Designing a nanobody against a Bacteroidota response regulator

The surface this nanobody covers is an exposed beta strand and the helices and loops around it, on a response regulator from Bacteroidota. The binder's CDR3 lies along the strand, while CDR1 and CDR2 meet the surface beside it. Every structure and binding outcome here comes from computation, and none from measurement.

Target sequence, possibly one domain of the protein: MKKVKILLVDDDTTYLFITKKILEQQQNVEQINTFMNGLEALTYLKEHSKEENNLPNILFLDLFMPIMDGWEFLDEFKEVKSNHLNKITIYICTSSISPHDVERAKNISSVSGYIIKPISKIKLVDILNQYIN

Starting nanobody: AVQLQASGGGFVQPGGSLRLSCAASGFTLSNQGMGWFRQAPGKEREFVSYINANGGTTYYADSVKGRFTISRDNSKNTVYLQMNSLRAEDTATYYCAKLILLVDDFSEENFAYWGQGTQVTVSS

Backbone model:
């Protein structure tokens, strides 16, 4: 069975706790890392950009975070030249229901989807079950 | 640049069949939900069919159920629409698009990366 490495990037500690507990119960989840802002996440990804085993397969990215928000993260992420980073599936997972934010996400090729919080266990499991390389 | 390229359209008689293809360049279709839409002259673009990332779930508009089959081959980075028992009312430009807003609503505003589409003409 394929094992999935997940990165959660969000400053909401309640979201991180609940989501991590749901994911830990799934047999196909190998690893879950968390960061509370875009800068920490970006720094980690850059440091491991040549080491596929330390990179996530799926990244859940909030838009509203201190220090470096989700949009700033996406802008910096696209400038990092790495074949391994390009394989990461990125979902925006945020409380924003703004049509402007959704439209902006449509124009970012590294974004695989846009999910409005709260994210249900059913939705998380569906995403994991659809993951195929 | 990121693009979806629909192809396989053409002229066909009523009752005939066509197979449309949707190929992606600039991104991988695996882990992506994909849809087919169509637009006849003077009409709004309408939903035709949807397939989820691994092909395990499909949806069809009522007007095409039983006649059209959506499928995908992720190793070829391609989504297909097999159209059988074609009718004059199936005449339209057919588009493929990527689902971006992950809700249970297949309105066109939830999809992106629209290409130029491919023309299907069903006539005697």
């Amino acid at each position: 069975m394929k094992k999935v490495k997940i990165l959660l990037v969000d400053d909401d500690t309640t979201y991180l706790f609940i989501t991590k507990k749901i994911l830990e119960q799934q047999q196909n989840v190998e690893q879950i890392n968390t960061f509370m802002n875009g800068l920490e996440a970006l720094t980690y990804l850059k440091e491991h950009s040549k080491e596929e085993n330390n990179l996530p397969n799926i990244l859940f990215l909030d838009l509203f975070m201190p220090i470096m928000d989700g949009w700033e993260f996406l802008d910096e992420f696209k400038e990092v030249k790495s074949n391994h980073l390009n394989k990461i599936t990125i979902y925006i997972c945020t409380s924003s229901i703004s049509p402007h934010d959704v439209e902006r996400a449509k124009n970012i090729s590294s974004v695989s989807g846009y999910i409005i919080k709260p994210i249900s266990k059913i939705k998380l499991v569906d995403i994991l079950n659809q993951y195929i390389n | 640049a990121v693009q979806l390229q629909a192809s396989g359209g053409g002229f066909v008689q009523p009752g005939g069949s066509l197979r449309l293809s949707c190929a992606a360049s600039g991104f991988t279709l695996s882990n992506q939900g994909m849809g087919w839409f169509r637009q006849a002259p003077g009409k709004e673009r309408e939903f035709v069919s949807y397939i989820n990332a691994n092909g395990g779930t499909t949806y069809y508009a009522d007007s095409v159920k039983g006649r059209f089959t959506i499928s995908r081959d992720n190793s070829k980075n391609t989504v297909y629409l097999q159209m059988n028992s074609l009718r004059a009312e199936d005449t339209a430009t057919y588009y493929c698009a990527k689902l971006i807003l992950l809700v249970d609503d297949f309105s066109e505003e939830n999809f992106a990366y629209w290409g130029q589409g491919t023309q299907v003409t069903v006539s005697s």

Residues are numbered sequentially along each chain, without an antibody numbering scheme. Each trial mutates the baseline, meaning the best design so far, and is compared with it.

1. Problem: What happens when S30D in CDR1 is combined with L101I and A112V in CDR3? Solution: Predicted binding is about the same, and the baseline stays. Position 30 makes no lasting contact either way, and valine 112 rests against target K106 as alanine does. Isoleucine 101 keeps target V102 and Y114 but loses I116, while binder K98 drops a hydrogen bond to the target backbone. As a set, these changes appear tolerated.

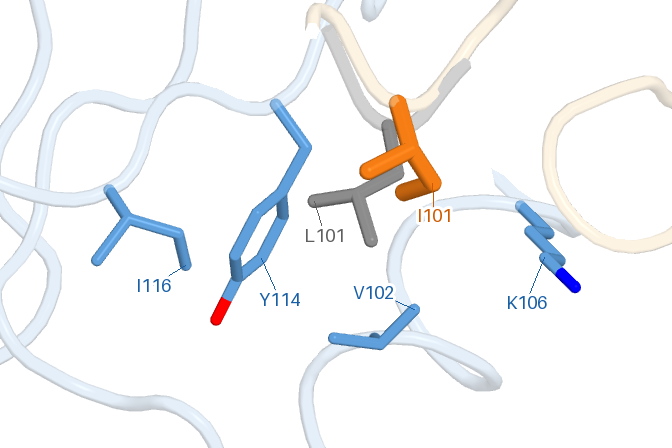
L101I is shown with the old side chain in gray, the new one in orange, and target V102, K106, Y114 and I116 in blue. Each close-up shows one of several predicted models, with close polar atoms joined by dashes; the text goes by what most predictions agree on, which may be fewer bonds.

2. Problem: What does G33R do, placing a long, charged side chain in CDR1? Solution: The mutant is predicted to bind better and becomes the baseline. Glycine offers no stable contact, whereas arginine hydrogen-bonds to target Y91 and Q130 and lies against the tyrosine. Its reach and hydrogen-bond donors probably let it bridge a strand and a helix, outweighing the packing lost at binder K98 and L101.

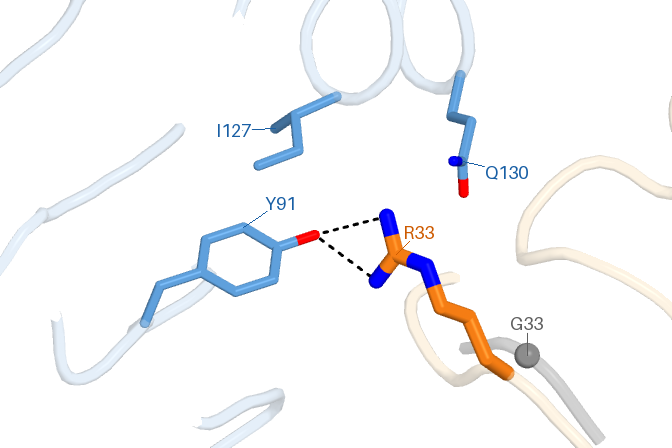
G33R is shown with target Y91, I127 and Q130.

3. Problem: How does the design respond to F111E in CDR3? Solution: Predicted binding is far weaker, so phenylalanine stays. It only grazes target K106, yet the glutamate variant cannot be placed reliably on the target. So slight a contact does not explain the loss; the aromatic ring may instead support the shape of CDR3.

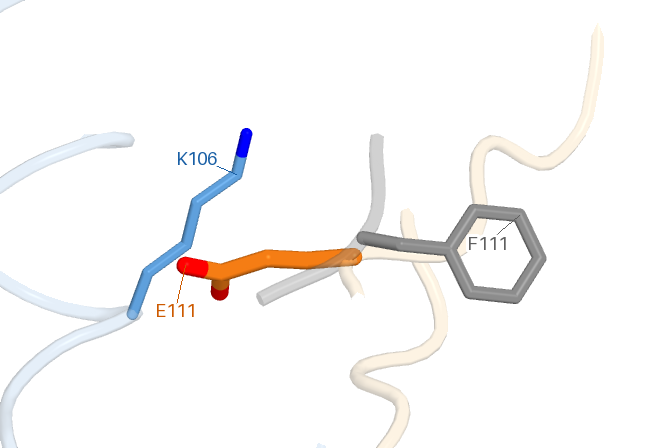
F111E appears beside target K106.

4. Problem: What follows from Q32Y in CDR1 together with I100K and E109Y in CDR3? Solution: The combination is far inferior by the score and is dropped. In the baseline, binder Q32 hydrogen-bonds to target S112, and the backbone of binder E109 to target K106. Binder I100 leans on that lysine and pairs its backbone with target Y114. The mutant has no dependable bound model. A new lysine beside target K106 could be repelled, but no single mutation can be blamed.

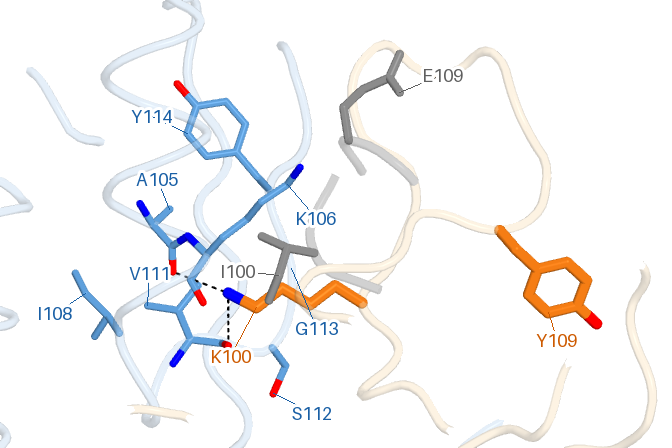
I100K and E109Y are drawn with target residues including A105, K106 and Y114.

5. Problem: Where does the reversion R33G lead when joined by I100L and V103D in CDR3? Solution: This design underperforms in silico, leaving the baseline in place. Glycine gives up the hydrogen bonds to target Y91 and Q130. Leucine 100 adds contact with target A105 and G113, and aspartate 103 brushes target K123, where valine has no regular partner. Given trial 2, losing arginine is a plausible cause, though the effects are not separated.

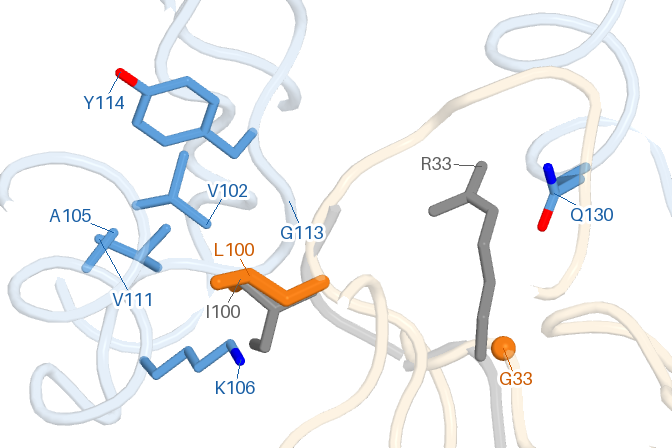
I100L and R33G are shown with target residues including A105, K106, G113, Y114 and Q130.

6. Problem: Does removing a CDR3 charge through E109Q matter? Solution: The mutation is predicted to be harmless, but brings no clear gain and is not kept. Both residues hydrogen-bond to target K106 through their backbone, which suggests that the negative charge contributes little despite the nearby lysine.

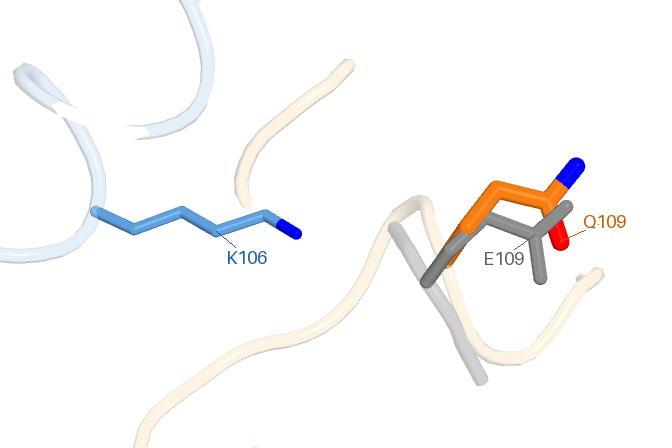
E109Q is pictured with target K106.

7. Problem: What comes of L99I, which swaps a CDR3 leucine for its isomer? Solution: The mutant is predicted to bind far worse, and leucine remains. Either residue only skims target S112, but the nanobody shifts, parting binder V2 from target S109 and binder N31 from target T89. Isoleucine branches closer to the backbone, which may disturb how the loop is presented.

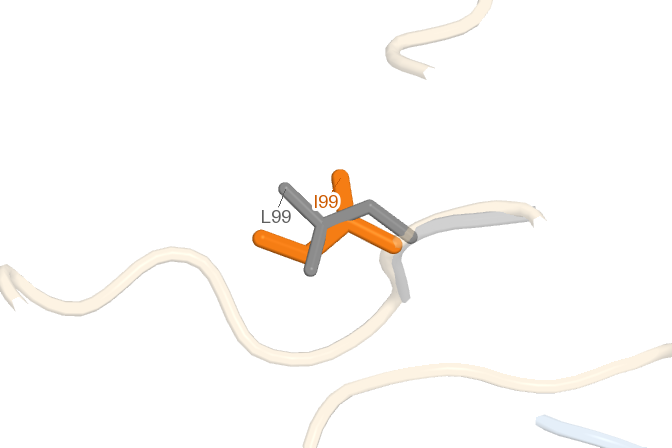
L99I is shown with no target residue near enough to draw.

8. Problem: How does N54S in CDR2 fare alongside L99S and E109Y in CDR3? Solution: Together they are predicted to be very harmful, and none is adopted. In the baseline, binder N54 touches target Q130 and N133 and hydrogen-bonds to the Q130 backbone, while binder L99 and E109 lie by target S112 and K106, respectively. The mutant yields no trustworthy arrangement to compare. Trial 7 makes the loss of L99 a suspect, although E109Y also occurs in the poorly scoring trial 4.

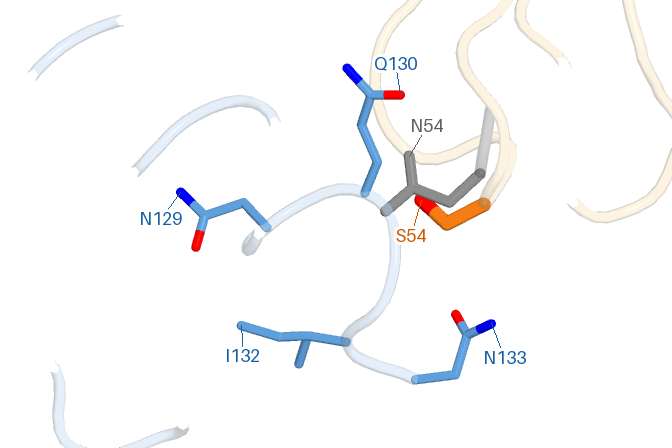
N54S appears with target N129, Q130, I132 and N133.

9. Problem: What is the effect of N52L, which makes a polar CDR2 position hydrophobic? Solution: Predicted binding is weaker, so the baseline holds. Leucine sits against target Q130 as asparagine does, but neighbouring binder A53 loses its backbone hydrogen bond to that glutamine. A nonpolar side chain may fit this polar corner poorly.

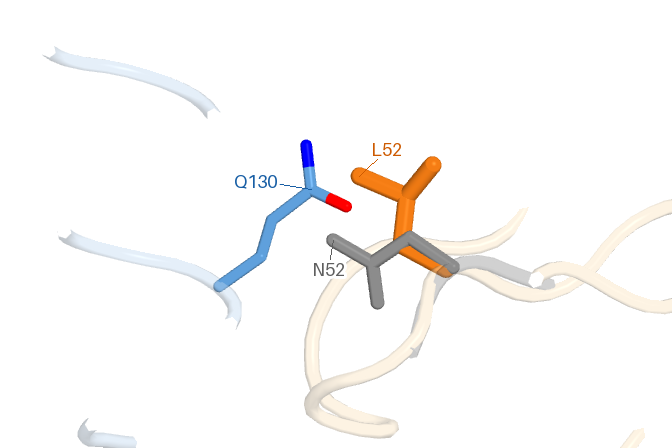
N52L is drawn beside target Q130.

10. Problem: And what of N52D, which puts an acid at the same position? Solution: It outperforms the baseline in silico and is carried forward with R33. Aspartate keeps the contact with target Q130. Elsewhere, binder K98 and L101 regain packing with target S112 and I116, respectively, while binder N31 leaves target T89. Asparagine-like size and polarity may preserve the local fit, but the unchanged contact at position 52 does not explain the gain.

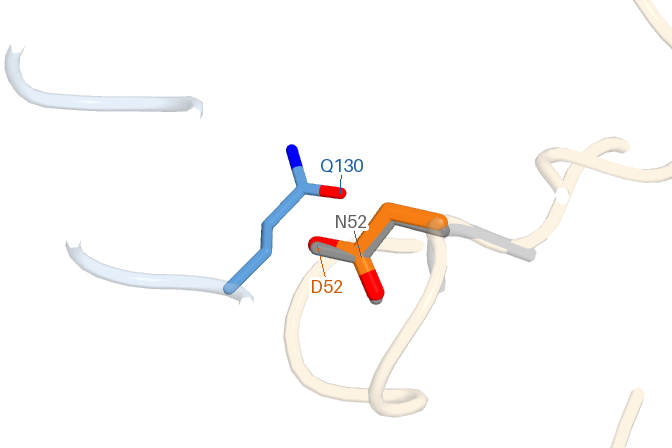
N52D is drawn beside target Q130.

11. Problem: How does I100H, bringing a polar ring into CDR3, affect the design? Solution: The result is far inferior by the score and is set aside. Histidine retains the backbone pairing with target Y114, hydrogen-bonds to the backbone of target V102, and extends its packing from target K106 to A105, G113 and Y114. However, binder Q32, L101 and L102 each lose an interaction. A rigid polar ring may be costly to bury here and may unsettle its neighbours.

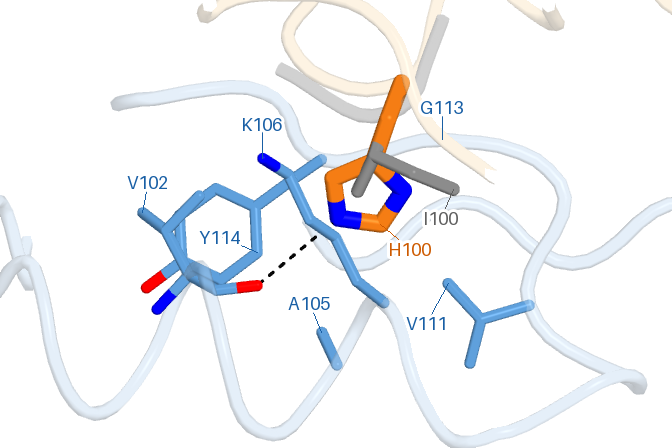
I100H is shown among target V102, A105, K106, V111, G113 and Y114.

12. Problem: What results from Q32N, N54S and I100M, one mutation in each CDR? Solution: The design is predicted to bind far better, and all three enter the baseline. Methionine keeps the backbone pairing and nestles against target A105, G113 and Y114 as well as K106. Asparagine 32 loses glutamine's hydrogen bond to target S112; serine 54 stays against target Q130 but lacks the baseline's bond to the target N129 backbone. New hydrogen bonds join binder N31 to target I132 and binder F111 to target K106. Flexible, nonpolar methionine is an appealing explanation, but this trial does not isolate it.

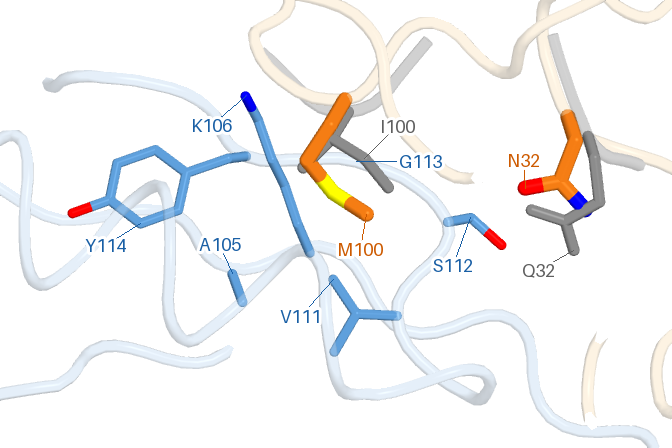
I100M and Q32N appear with target A105, K106, V111, S112, G113 and Y114.

13. Problem: What happens when M100F makes this CDR3 side chain aromatic? Solution: Predicted binding is much weaker, and methionine is retained. Phenylalanine reaches the same target residues plus V111 and S112. Meanwhile, binder N31 loses its hold on target Y131 and I132, and binder R33 no longer lies against target Y91. The stiff ring may fit only at the expense of CDR1, so touching more residues locally need not help.

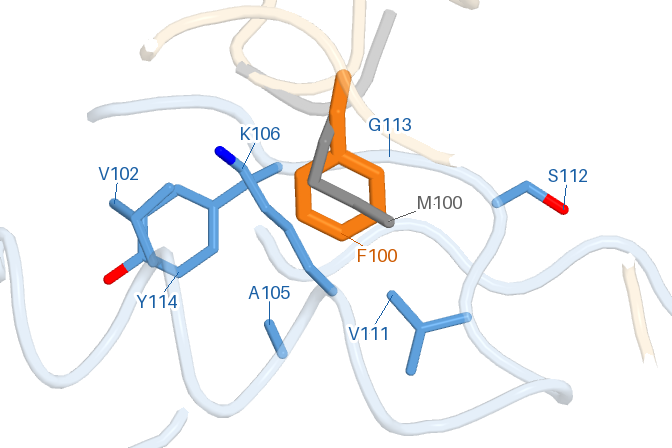
M100F is pictured with target residues including A105, K106, V111, S112 and Y114.

14. Problem: How does L102Y, adding a ring and a hydroxyl to CDR3, turn out? Solution: It underperforms by a wide margin in silico and is discarded. Leucine rests against target Y91, G113 and I115, with backbone hydrogen bonds to Y114 and K123. Tyrosine keeps most of this, reaches target I127, and hydrogen-bonds to target D126 and Q130. Yet binder R33 loses both its bond and its packing with target Y91, suggesting that tyrosine intrudes where arginine works.

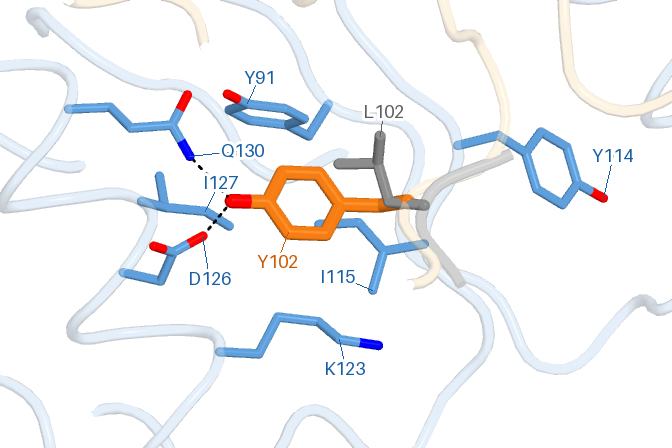
L102Y is shown with target residues including Y91, I115, K123, D126, I127 and Q130.

15. Problem: What does the shorter CDR3 side chain of L101V do? Solution: The mutant is predicted to bind worse, so the baseline is unchanged. Leucine covers a hydrophobic patch formed by target V102, Y114 and I116. Valine only brushes the first two and seems too short to cover the patch. This fits the tolerance of the larger isoleucine within trial 1.

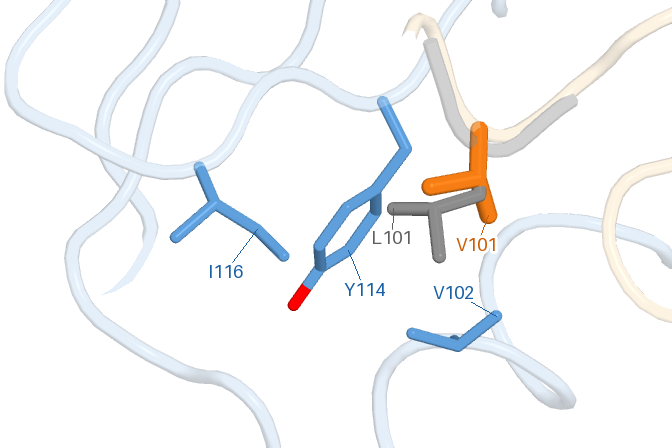
L101V appears with target V102, Y114 and I116.

16. Problem: What follows when R33L trades charge for a hydrophobic group in CDR1? Solution: The mutation is predicted to be strongly harmful, and arginine stays. Leucine cannot form the side-chain hydrogen bonds to target Y91 and Q130, and scarcely reaches the latter. Binder D52 and A53 also lose their contacts with target Q130, so arginine may help hold CDR2 against this helix.

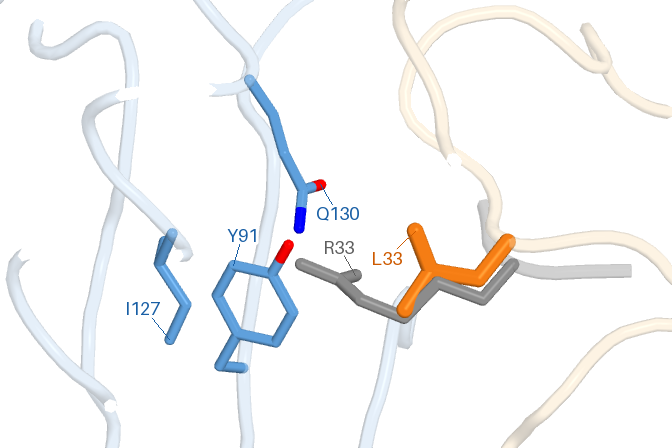
R33L is drawn with target Y91, I127 and Q130.

17. Problem: How does the design fare with L102S, a small polar replacement in CDR3? Solution: Predicted binding is far weaker, and leucine is kept. Serine has no persistent target contact, losing the packing with target Y91, G113 and I115 and even the backbone bonds to Y114 and K123. Binder N31 also changes partners. Leucine's side chain probably anchors the backbone where it can pair with the target strand.

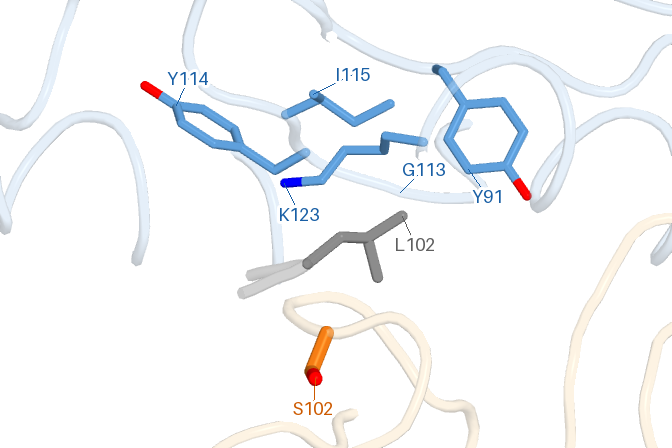
L102S is shown with target Y91, G113, Y114, I115 and K123.

The best design overall comes from trial 12. It carries Q32N, G33R, N52D, N54S and I100M, has a confidently modelled interface, and is predicted to bind far better than the starting nanobody.

Final sequence: AVQLQASGGGFVQPGGSLRLSCAASGFTLSNNRMGWFRQAPGKEREFVSYIDASGGTTYYADSVKGRFTISRDNSKNTVYLQMNSLRAEDTATYYCAKLMLLVDDFSEENFAYWGQGTQVTVSS

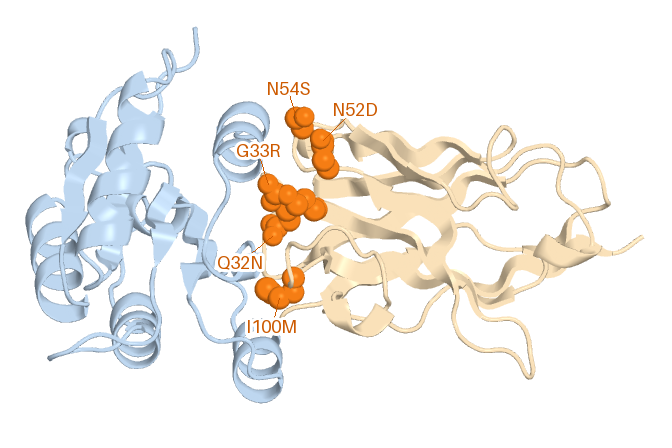
The whole final complex is shown with the target in pale blue, the binder in pale orange, and side chains that differ from the start as orange spheres.

What, then, does this target want from a binder? The predictions favor a CDR3 whose backbone pairs with target Y114 at binder positions 100 and 102, supported by nonpolar side chains of the right size. Methionine at 100 suits the space between the target's helix and strand, leucine at 101 covers target V102, Y114 and I116, and leucine at 102 fits against target Y91 and I115.

Beside this hydrophobic stretch, they favor polar chemistry: arginine at binder position 33 to bridge target Y91 and Q130, and aspartate at 52 next to that glutamine. Binder N32 and S54 belong to the best combination, though their individual worth is unknown. The charge at binder position 109 appears dispensable.

The predictions argue against histidine or phenylalanine at binder position 100, valine at 101, tyrosine or serine at 102, and leucine at 33 or 52. They also favor keeping binder L99 and F111, which may shape the loop despite having little side-chain contact with the target. Above all, they favor side chains that fit their own site without disturbing the contacts around them.